User: The target is Polymerase nucleotidyl transferase domain-containing protein, from the Bacteroidota/Chlorobiota group.

Target sequence: MTKTDVIDRIRAHEADLRQLGLRSLMLFGSMARGTATPASDVDFLYEFEENEATLEHFLELKALLETLLGCSVDLVSNRYASPHFRRSIRGQLERVL

Starting nanobody, numbered sequentially along the chain: QVQLQESGGGLVQAGGSLRLSCAASGSVSSGWIFGWYRQAPGKQRELVAVIFLTATNYADSVKGRFTISRDNAKNTVYLQMDSLRPEDTAVYYCNAYKLLNSGRRYWGQGTQVTVSS

Folding the sequences together gives this model.
Amino acid sequence: MTKTDVIDRIRAHEADLRQLGLRSLMLFGSMARGTATPASDVDFLYEFEENEATLEHFLELKALLETLLGCSVDLVSNRYASPHFRRSIRGQLERVL
Amino acid sequence: QVQLQESGGGLVQAGGSLRLSCAASGSVSSGWIFGWYRQAPGKQRELVAVIFLTATNYADSVKGRFTISRDNAKNTVYLQMDSLRPEDTAVYYCNAYKLLNSGRRYWGQGTQVTVSS
């Protein structure tokens, strides 16, 4: 599965993602850099709308993305990511939603 | 408490079609994940298809031939199986779970699908 396939598949289900309260979704990591293997997790930086960041919405977001992509997904909160982490992924972010 | 009941299995010739149904009873909602699994004699149970909200995914061996769908009003999940092959012969099981329910998975009793050459 390519980066373009990942983005296109997620965008086709934007309505479901917005219904979970998702504000934004950015791709990073090996998939964004073009170095992903079939065993790689797909990494996202996410942010929910105000008051939508519940445990239930987080788990549903993860399950929806894993269902769409057929592989494991790692989610990092854009709101709570450390400055160090943000620097480490700079230049590899790609907007999905 | 959730109970799952599969139906629609049977004997069909290669190239034929069947539609499996999984009726769910109890407190089932759109937040539940449903899947179809199958087990052929002497083989391990394998995932066939999964549905959550409108998102679906399939095992590579059935892509383009099988379609999972859900009717929330009837609390029923379907597996439409087209272009059936003898290697699709198996017992098919419906599975459901809710993410915050301690990972408890519910299984149906299974329905036999036999595809003759």
């Amino acid at each position: 599965m390519t980066k373009t396939d990942v983005i296109d598949r997620i965008r086709a289900h934007e309505a479901d993602l917005r219904q979970l309260g998702l504000r934004s979704l950015m791709l990073f990591g090996s998939m964004a850099r073009g170095t992903a293997t079939p065993a790689s997790d797909v990494d996202f930086l996410y942010e929910f709308e105000e008051n939508e960041a519940t445990l239930e919405h987080f788990l549903e977001l993860k399950a929806l993305l894993e269902t769409l992509l057929g592989c494991s997904v790692d989610l990092v909160s854009n709101r709570y990511a450390s400055p160090h982490f943000r620097r480490s992924i700079r230049g590899q972010l790609e907007r999905v939603l | 408490q959730v109970q799952l009941q599969e139906s629609g299995g049977g004997l069909v010739q290669a190239g034929g079609s069947l539609r499996l149904s999984c009726a769910a009873s109890g407190s089932v909602s759109s937040g539940w994940i449903f899947g179809w699994y199958r087990q052929a004699p002497g083989k391990q149970r394998e995932l066939v298809a999964v549905i959550f909200l409108t998102a679906t995914n399939y095992a590579d061996s059935v892509k383009g031939r099988f379609t999972i769908s859900r009717d929330n009003a009837k609390n029923t999940v379907y597996l439409q199986m087209d272009s059936l092959r003898p290697e699709d012969t198996a017992v098919y099981y419906c599975n459901a779970y809710k993410l915050l329910n301690s990972g408890r998975r519910y299984w149906g009793q299974g329905t036999q699908v036999t595809v003759s050459s």

Reply: Every structure and outcome here comes from a computer prediction, with nothing measured in a lab.

User: What do p.Asn57Lys and p.Leu100Ala do to the nanobody?

Reply: They make it a much poorer predicted binder. In the parent, Asn57 in CDR2 hydrogen-bonds to the backbone of target Thr67, and Leu100 in CDR3 rests against target Leu55, Glu56 and Leu59. The variant has no reliable placement, and neither swap can be blamed alone.

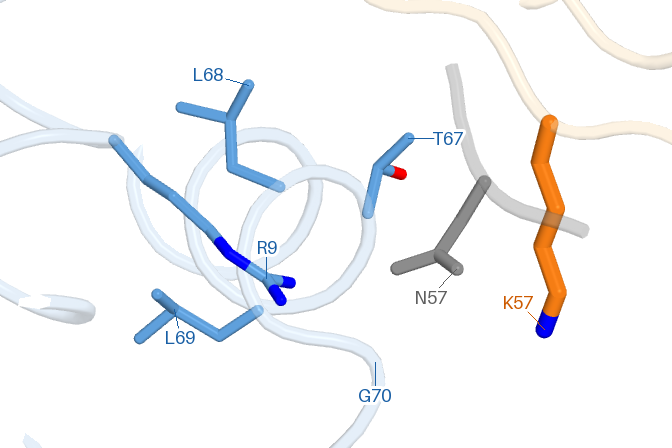
The p.Asn57Lys swap, with the old side chain gray, the new one orange, and target Arg9 and Thr67 to Gly70 blue. These views use one predicted model apiece and draw its polar contacts as dashes; some don't hold up in repeat predictions, and the text doesn't count them.

User: What about p.Val50Tyr?

Reply: It is predicted to impair binding greatly. Val50 in CDR2 only grazes target Thr67, and with tyrosine the model cannot settle on a complex. There may be too little room for a ring.

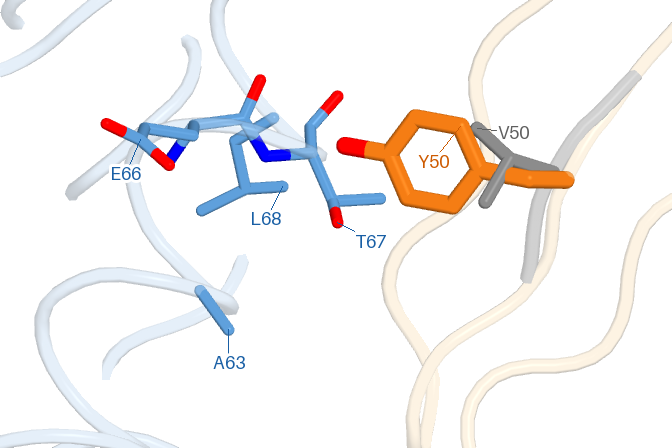
The p.Val50Tyr variant laid onto the parent's pose, near target Ala63, Glu66, Thr67 and Leu68.

User: And p.Asn57Gly?

Reply: This design is a far poorer predicted binder, with no dependable pose. Glycine has no side chain to reach the backbone of target Thr67, which suggests that asparagine's hydrogen bond is an important anchor.

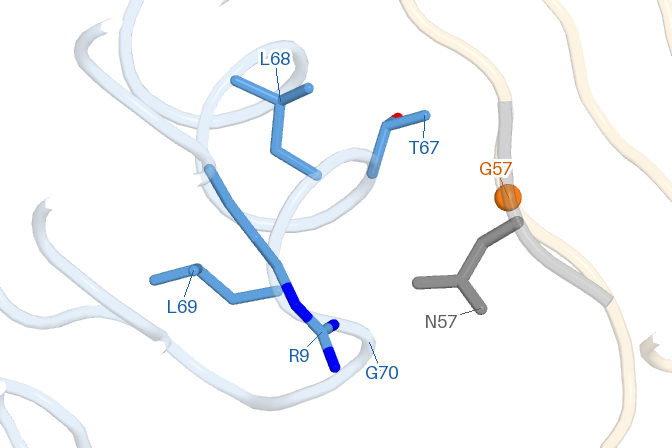
The p.Asn57Gly swap beside target Arg9 and Thr67 to Gly70.

User: How do p.Asn57Arg and p.Leu100Phe fare?

Reply: They are predicted to impair binding, so the starting design remains the parent. Larger side chains replace both the asparagine bonded to target Thr67 and the leucine against target Leu55, Glu56 and Leu59. Their own contacts are too uncertain to explain the result.

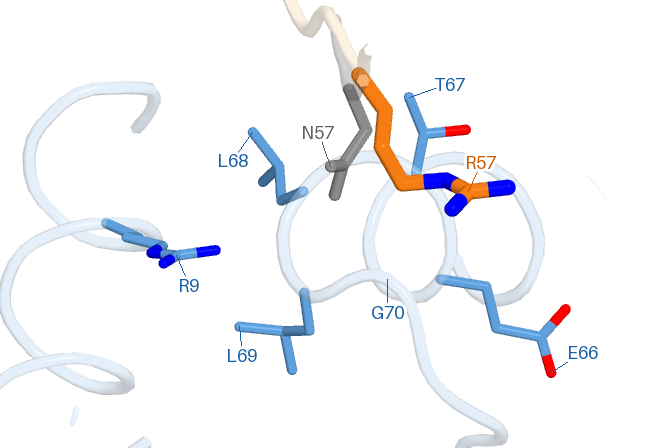
The p.Asn57Arg swap near target Arg9 and Glu66 to Gly70.

User: What happens with p.Gly31Ser and p.Leu53Ile?

Reply: The design is a better predicted binder and becomes the parent. In CDR1, Gly31 has no stable contact, whereas serine brushes target Glu60. In CDR2, isoleucine keeps leucine's contacts with target Asp16 and Leu64, although binder Thr54 loses its backbone hydrogen bond to Asp16. Replacing flexible glycine or adding a beta-branched residue might steady the loops, but their effects cannot be separated.

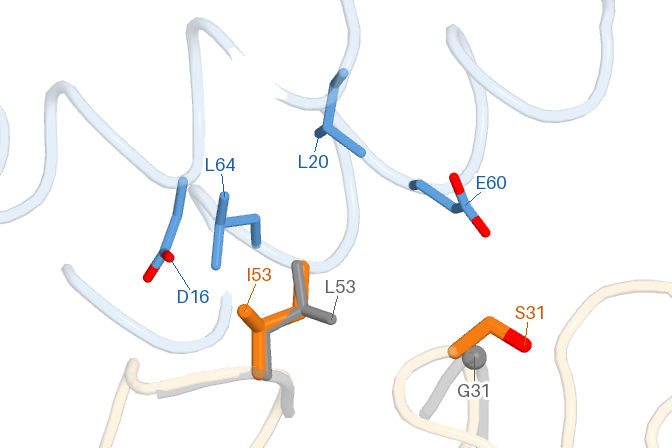
The p.Leu53Ile and p.Gly31Ser swaps with target Asp16, Leu20, Glu60 and Leu64.

User: And p.Leu99Val with p.Leu100Lys?

Reply: Together they are predicted to improve binding, and both carry forward. In CDR3, Val99 still meets target Leu59 and Glu60 but gives up Ala63. Lys100 only skims target Glu56 and Leu59, where leucine sits more closely. These lighter contacts do not explain the gain.

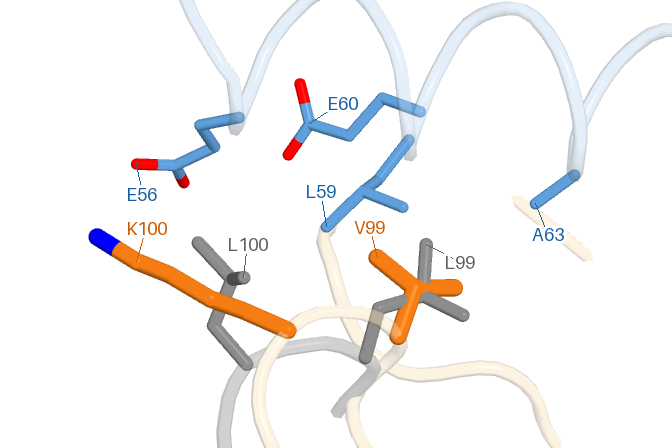
The p.Leu99Val and p.Leu100Lys swaps with target Glu56, Leu59, Glu60 and Ala63.

User: What do p.Thr54Leu and p.Thr56Asn do?

Reply: They give a much poorer predicted binder that cannot be placed reliably. In the parent's CDR2, Thr54 hydrogen-bonds to target Asp16 and Thr56 lightly touches target Thr67. Leucine has no hydroxyl to offer the carboxylate, a plausible cost, though the other swap may contribute.

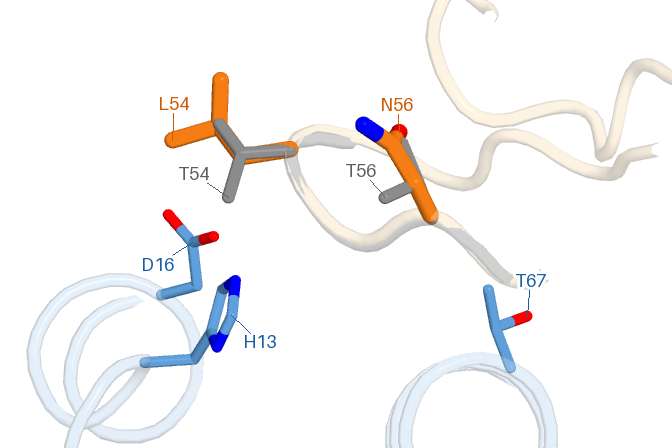
The p.Thr54Leu and p.Thr56Asn variant laid onto the parent's pose, near target His13, Asp16 and Thr67.

User: How about p.Asn57Phe?

Reply: This swap is predicted to impair binding severely. The parent's Asn57 hydrogen-bonds to the backbone of target Thr67 and Leu68, at the end of a helix. Phenylalanine lies against target Leu69 and Gly70 instead, and that packing apparently cannot replace the polar bonds.

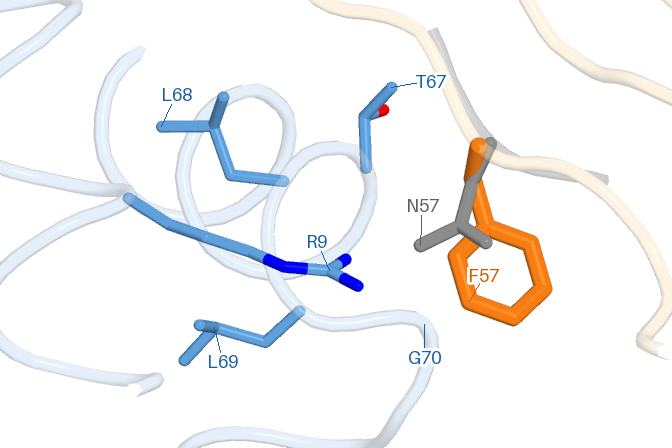
The p.Asn57Phe swap with target Arg9 and Thr67 to Gly70.

User: And p.Ile53Phe with p.Val99Asp?

Reply: The result is a far poorer predicted binder, with no trustworthy pose. The parent's Ile53 meets target Asp16 and Leu64, and its Val99 meets target Leu59 and Glu60. The ring could crowd the first site, or the aspartate could repel Glu60 at the second.

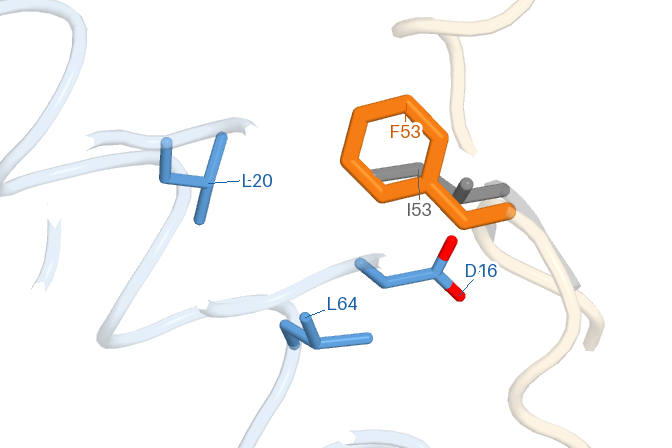
The p.Ile53Phe swap near target Asp16, Leu20 and Leu64.

User: What does p.Phe52Tyr do?

Reply: It is predicted to impair binding. Phe52 in CDR2 lies across target Glu60, Ala63, Leu64 and Thr67, along one helix face. Tyrosine loses Glu60, while binder Val99 picks up Ala63. The added hydroxyl probably shifts how the ring sits.

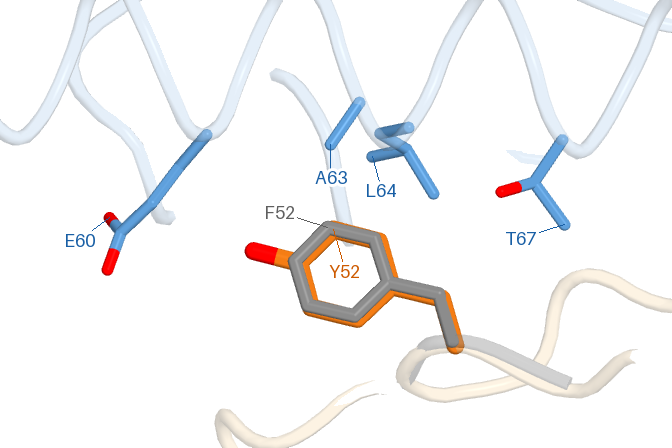
The p.Phe52Tyr swap against target Glu60, Ala63, Leu64 and Thr67.

User: What about the reversal p.Lys100Leu?

Reply: That gives a better predicted binder, which is the new parent. Where lysine grazes target Glu56 and Leu59, leucine nestles against Leu55 and Glu56, and binder Ser31 gains hydrogen bonds to target Glu56 and Glu60. Leucine's packing seems more useful than a positive charge, despite the acidic surroundings. This design differs from the earlier parent with Ser31, Ile53 and Leu99 only by p.Leu99Val, so valine is favored in its own right.

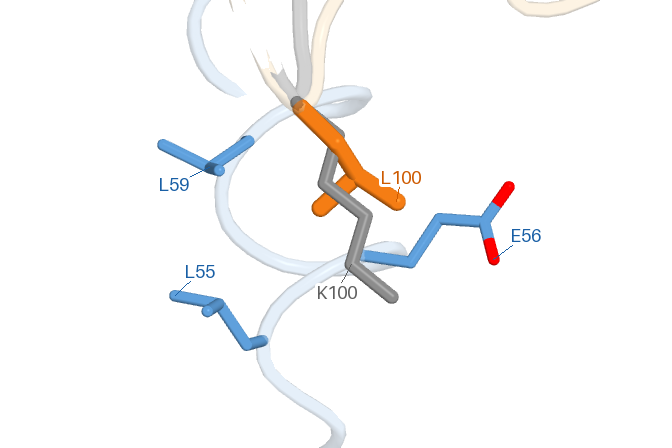
The p.Lys100Leu swap with target Leu55, Glu56 and Leu59.

User: How do p.Phe52Tyr and p.Asn57Thr fare together?

Reply: They are predicted to impair binding greatly. Tyr52 trades target Glu60 for Thr67, and Thr57 touches target Gly70 in place of asparagine's backbone bonds. Binder Ser31 also loses its hydrogen bonds, and binder Ile53 leaves target Asp16, suggesting a disturbance across the interface.

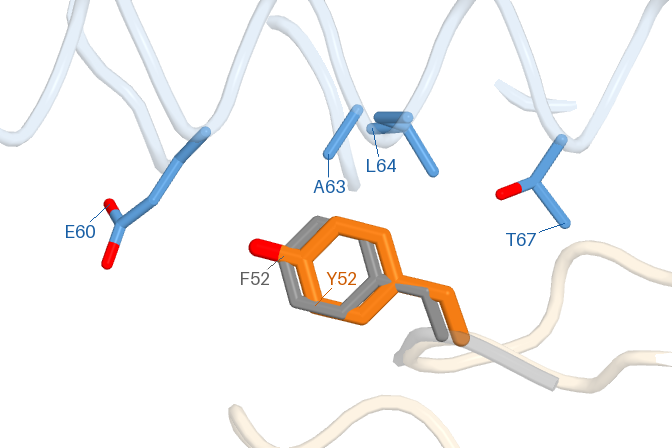
The p.Phe52Tyr swap beside target Glu60, Ala63, Leu64 and Thr67.

User: And p.Arg104Gln?

Reply: Predicted binding is essentially unchanged, and the parent keeps arginine. Neither residue at this CDR3 position has a lasting contact with the target. Binder Ser31 loses its hydrogen bond to target Glu56, so that bond may matter little.

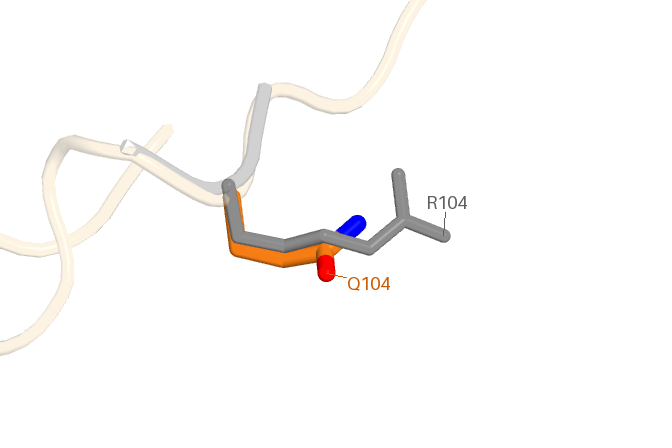
The p.Arg104Gln swap, with no target residue near enough to draw.

User: What happens with p.Phe52Trp and p.Thr54Asn?

Reply: This design is a much poorer predicted binder, and its placement is unresolved. Tryptophan may be too bulky for phenylalanine's seat on target Glu60, Ala63 and Leu64, or asparagine may miss threonine's hydrogen bond to target Asp16.

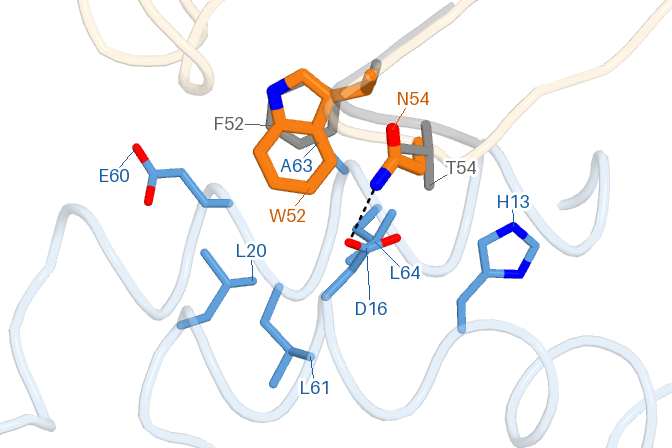
The p.Phe52Trp and p.Thr54Asn swaps among target residues including Asp16, Glu60, Ala63 and Leu64.

User: How about p.Lys98Ser?

Reply: The swap is predicted to improve binding and joins the parent. Neither lysine nor serine at this CDR3 position steadily touches the target, and binder Leu100 loses its contact with target Leu55. The contacts leave the gain unexplained, though an effect on loop shape is possible.

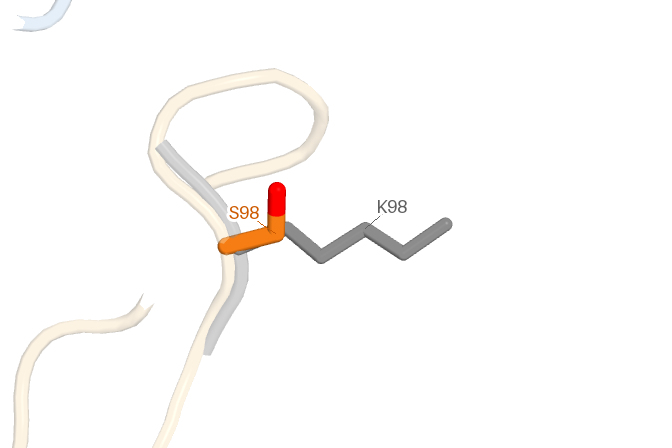
The p.Lys98Ser swap, with no target residue close enough to show.

User: What does p.Phe52Val do?

Reply: It makes a far poorer predicted binder. Phenylalanine spans target Glu60, Ala63, Leu64 and Thr67, while valine reaches only Thr67. Binder Ser31 gains packing against target Glu60 but loses its bond to Glu56, and binder Asn57 loses its bond to target Leu68. The ring may therefore help position the other contacts.

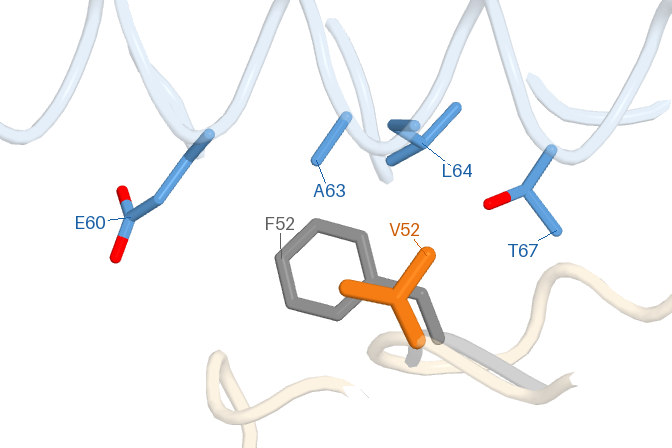
The p.Phe52Val swap with target Glu60, Ala63, Leu64 and Thr67.

User: And p.Phe52Leu?

Reply: Leucine is also predicted to impair binding severely, leaving no credible pose. Taken with valine and tyrosine, this suggests that the target helix from Glu60 to Thr67 prefers a flat, unsubstituted ring, and that being hydrophobic is not enough.

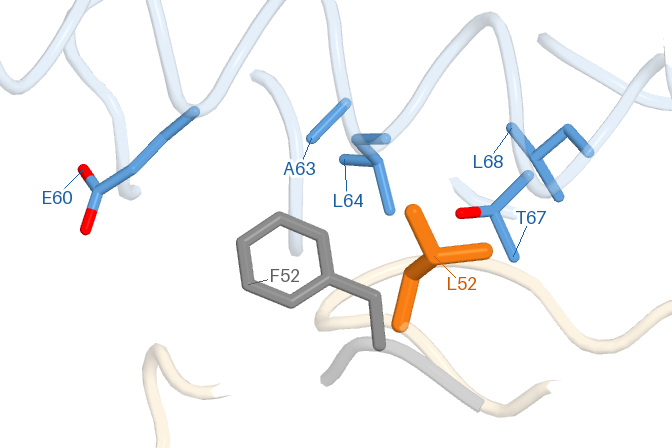
The p.Phe52Leu variant laid onto the parent's pose, near target Glu60, Ala63, Leu64, Thr67 and Leu68.

User: What about p.Ala55Lys?

Reply: The design is a much poorer predicted binder. Ala55 in CDR2 tucks against target Thr67 and Leu68, and with lysine the model finds no convincing arrangement. A long, charged side chain probably cannot fit where the methyl group sits.

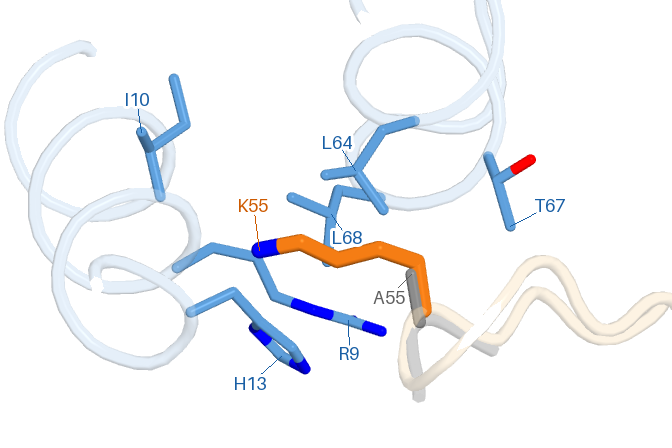
The p.Ala55Lys variant laid onto the parent's pose, among target residues including Arg9, His13, Thr67 and Leu68.

User: How do p.Ile53Leu and p.Asn57Asp fare?

Reply: They are predicted to impair binding greatly, so the parent stays. Leu53 keeps the contact with target Asp16, but Asp57 merely brushes target Thr67 and Gly70, without asparagine's backbone bonds. Binder Ser31 loses its hydrogen bonds, and binder Phe52 loses target Thr67. Aspartate lacks the amide that can donate to backbone carbonyls, making it the likelier cause, though it is not tested alone.

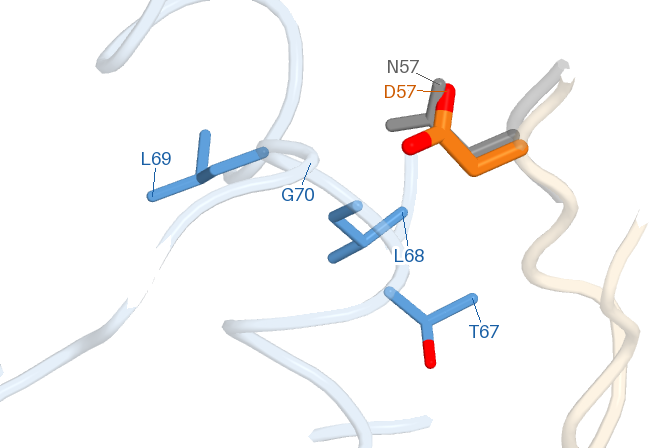
The p.Asn57Asp swap beside target Thr67 to Gly70.

User: Which design is best overall, and what does this target want?

Reply: The best carries p.Gly31Ser, p.Leu53Ile, p.Lys98Ser and p.Leu99Val. It is a far better predicted binder than the start, with a confidently modelled interface.

Its sequence is: QVQLQESGGGLVQAGGSLRLSCAASGSVSSSWIFGWYRQAPGKQRELVAVIFITATNYADSVKGRFTISRDNAKNTVYLQMDSLRPEDTAVYYCNAYSVLNSGRRYWGQGTQVTVSS

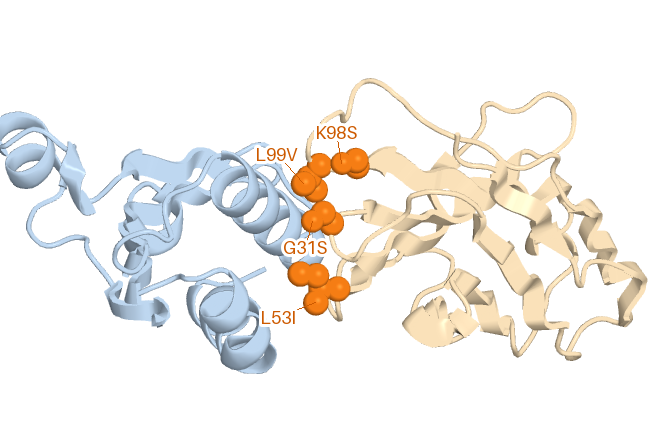
The whole final complex, with the target pale blue, the binder pale orange and side chains that differ from the start as orange spheres.

User: Which side chains should a binder offer?

Reply: The predictions favor an interface built around CDR2. Binder Phe52 lays a plain aromatic ring across target Glu60, Ala63, Leu64 and Thr67, while Asn57 offers a neutral amide to the backbone of target Thr67 and Leu68. Between them, binder position 55 appears to need a small side chain. Binder Ile53 packs against target Asp16 and Thr54 hydrogen-bonds to it, though both are tested only in paired swaps.

Around that core, the predictions favor a compact valine at binder position 99 against target Leu59, leucine over lysine at 100, and serine over lysine at 98. The binder's small, polar Ser31 can bond to target Glu56 and Glu60. The changes to avoid are replacing binder Phe52 or Asn57, putting a bulky ring at 50 and putting a long, charged side chain at 55.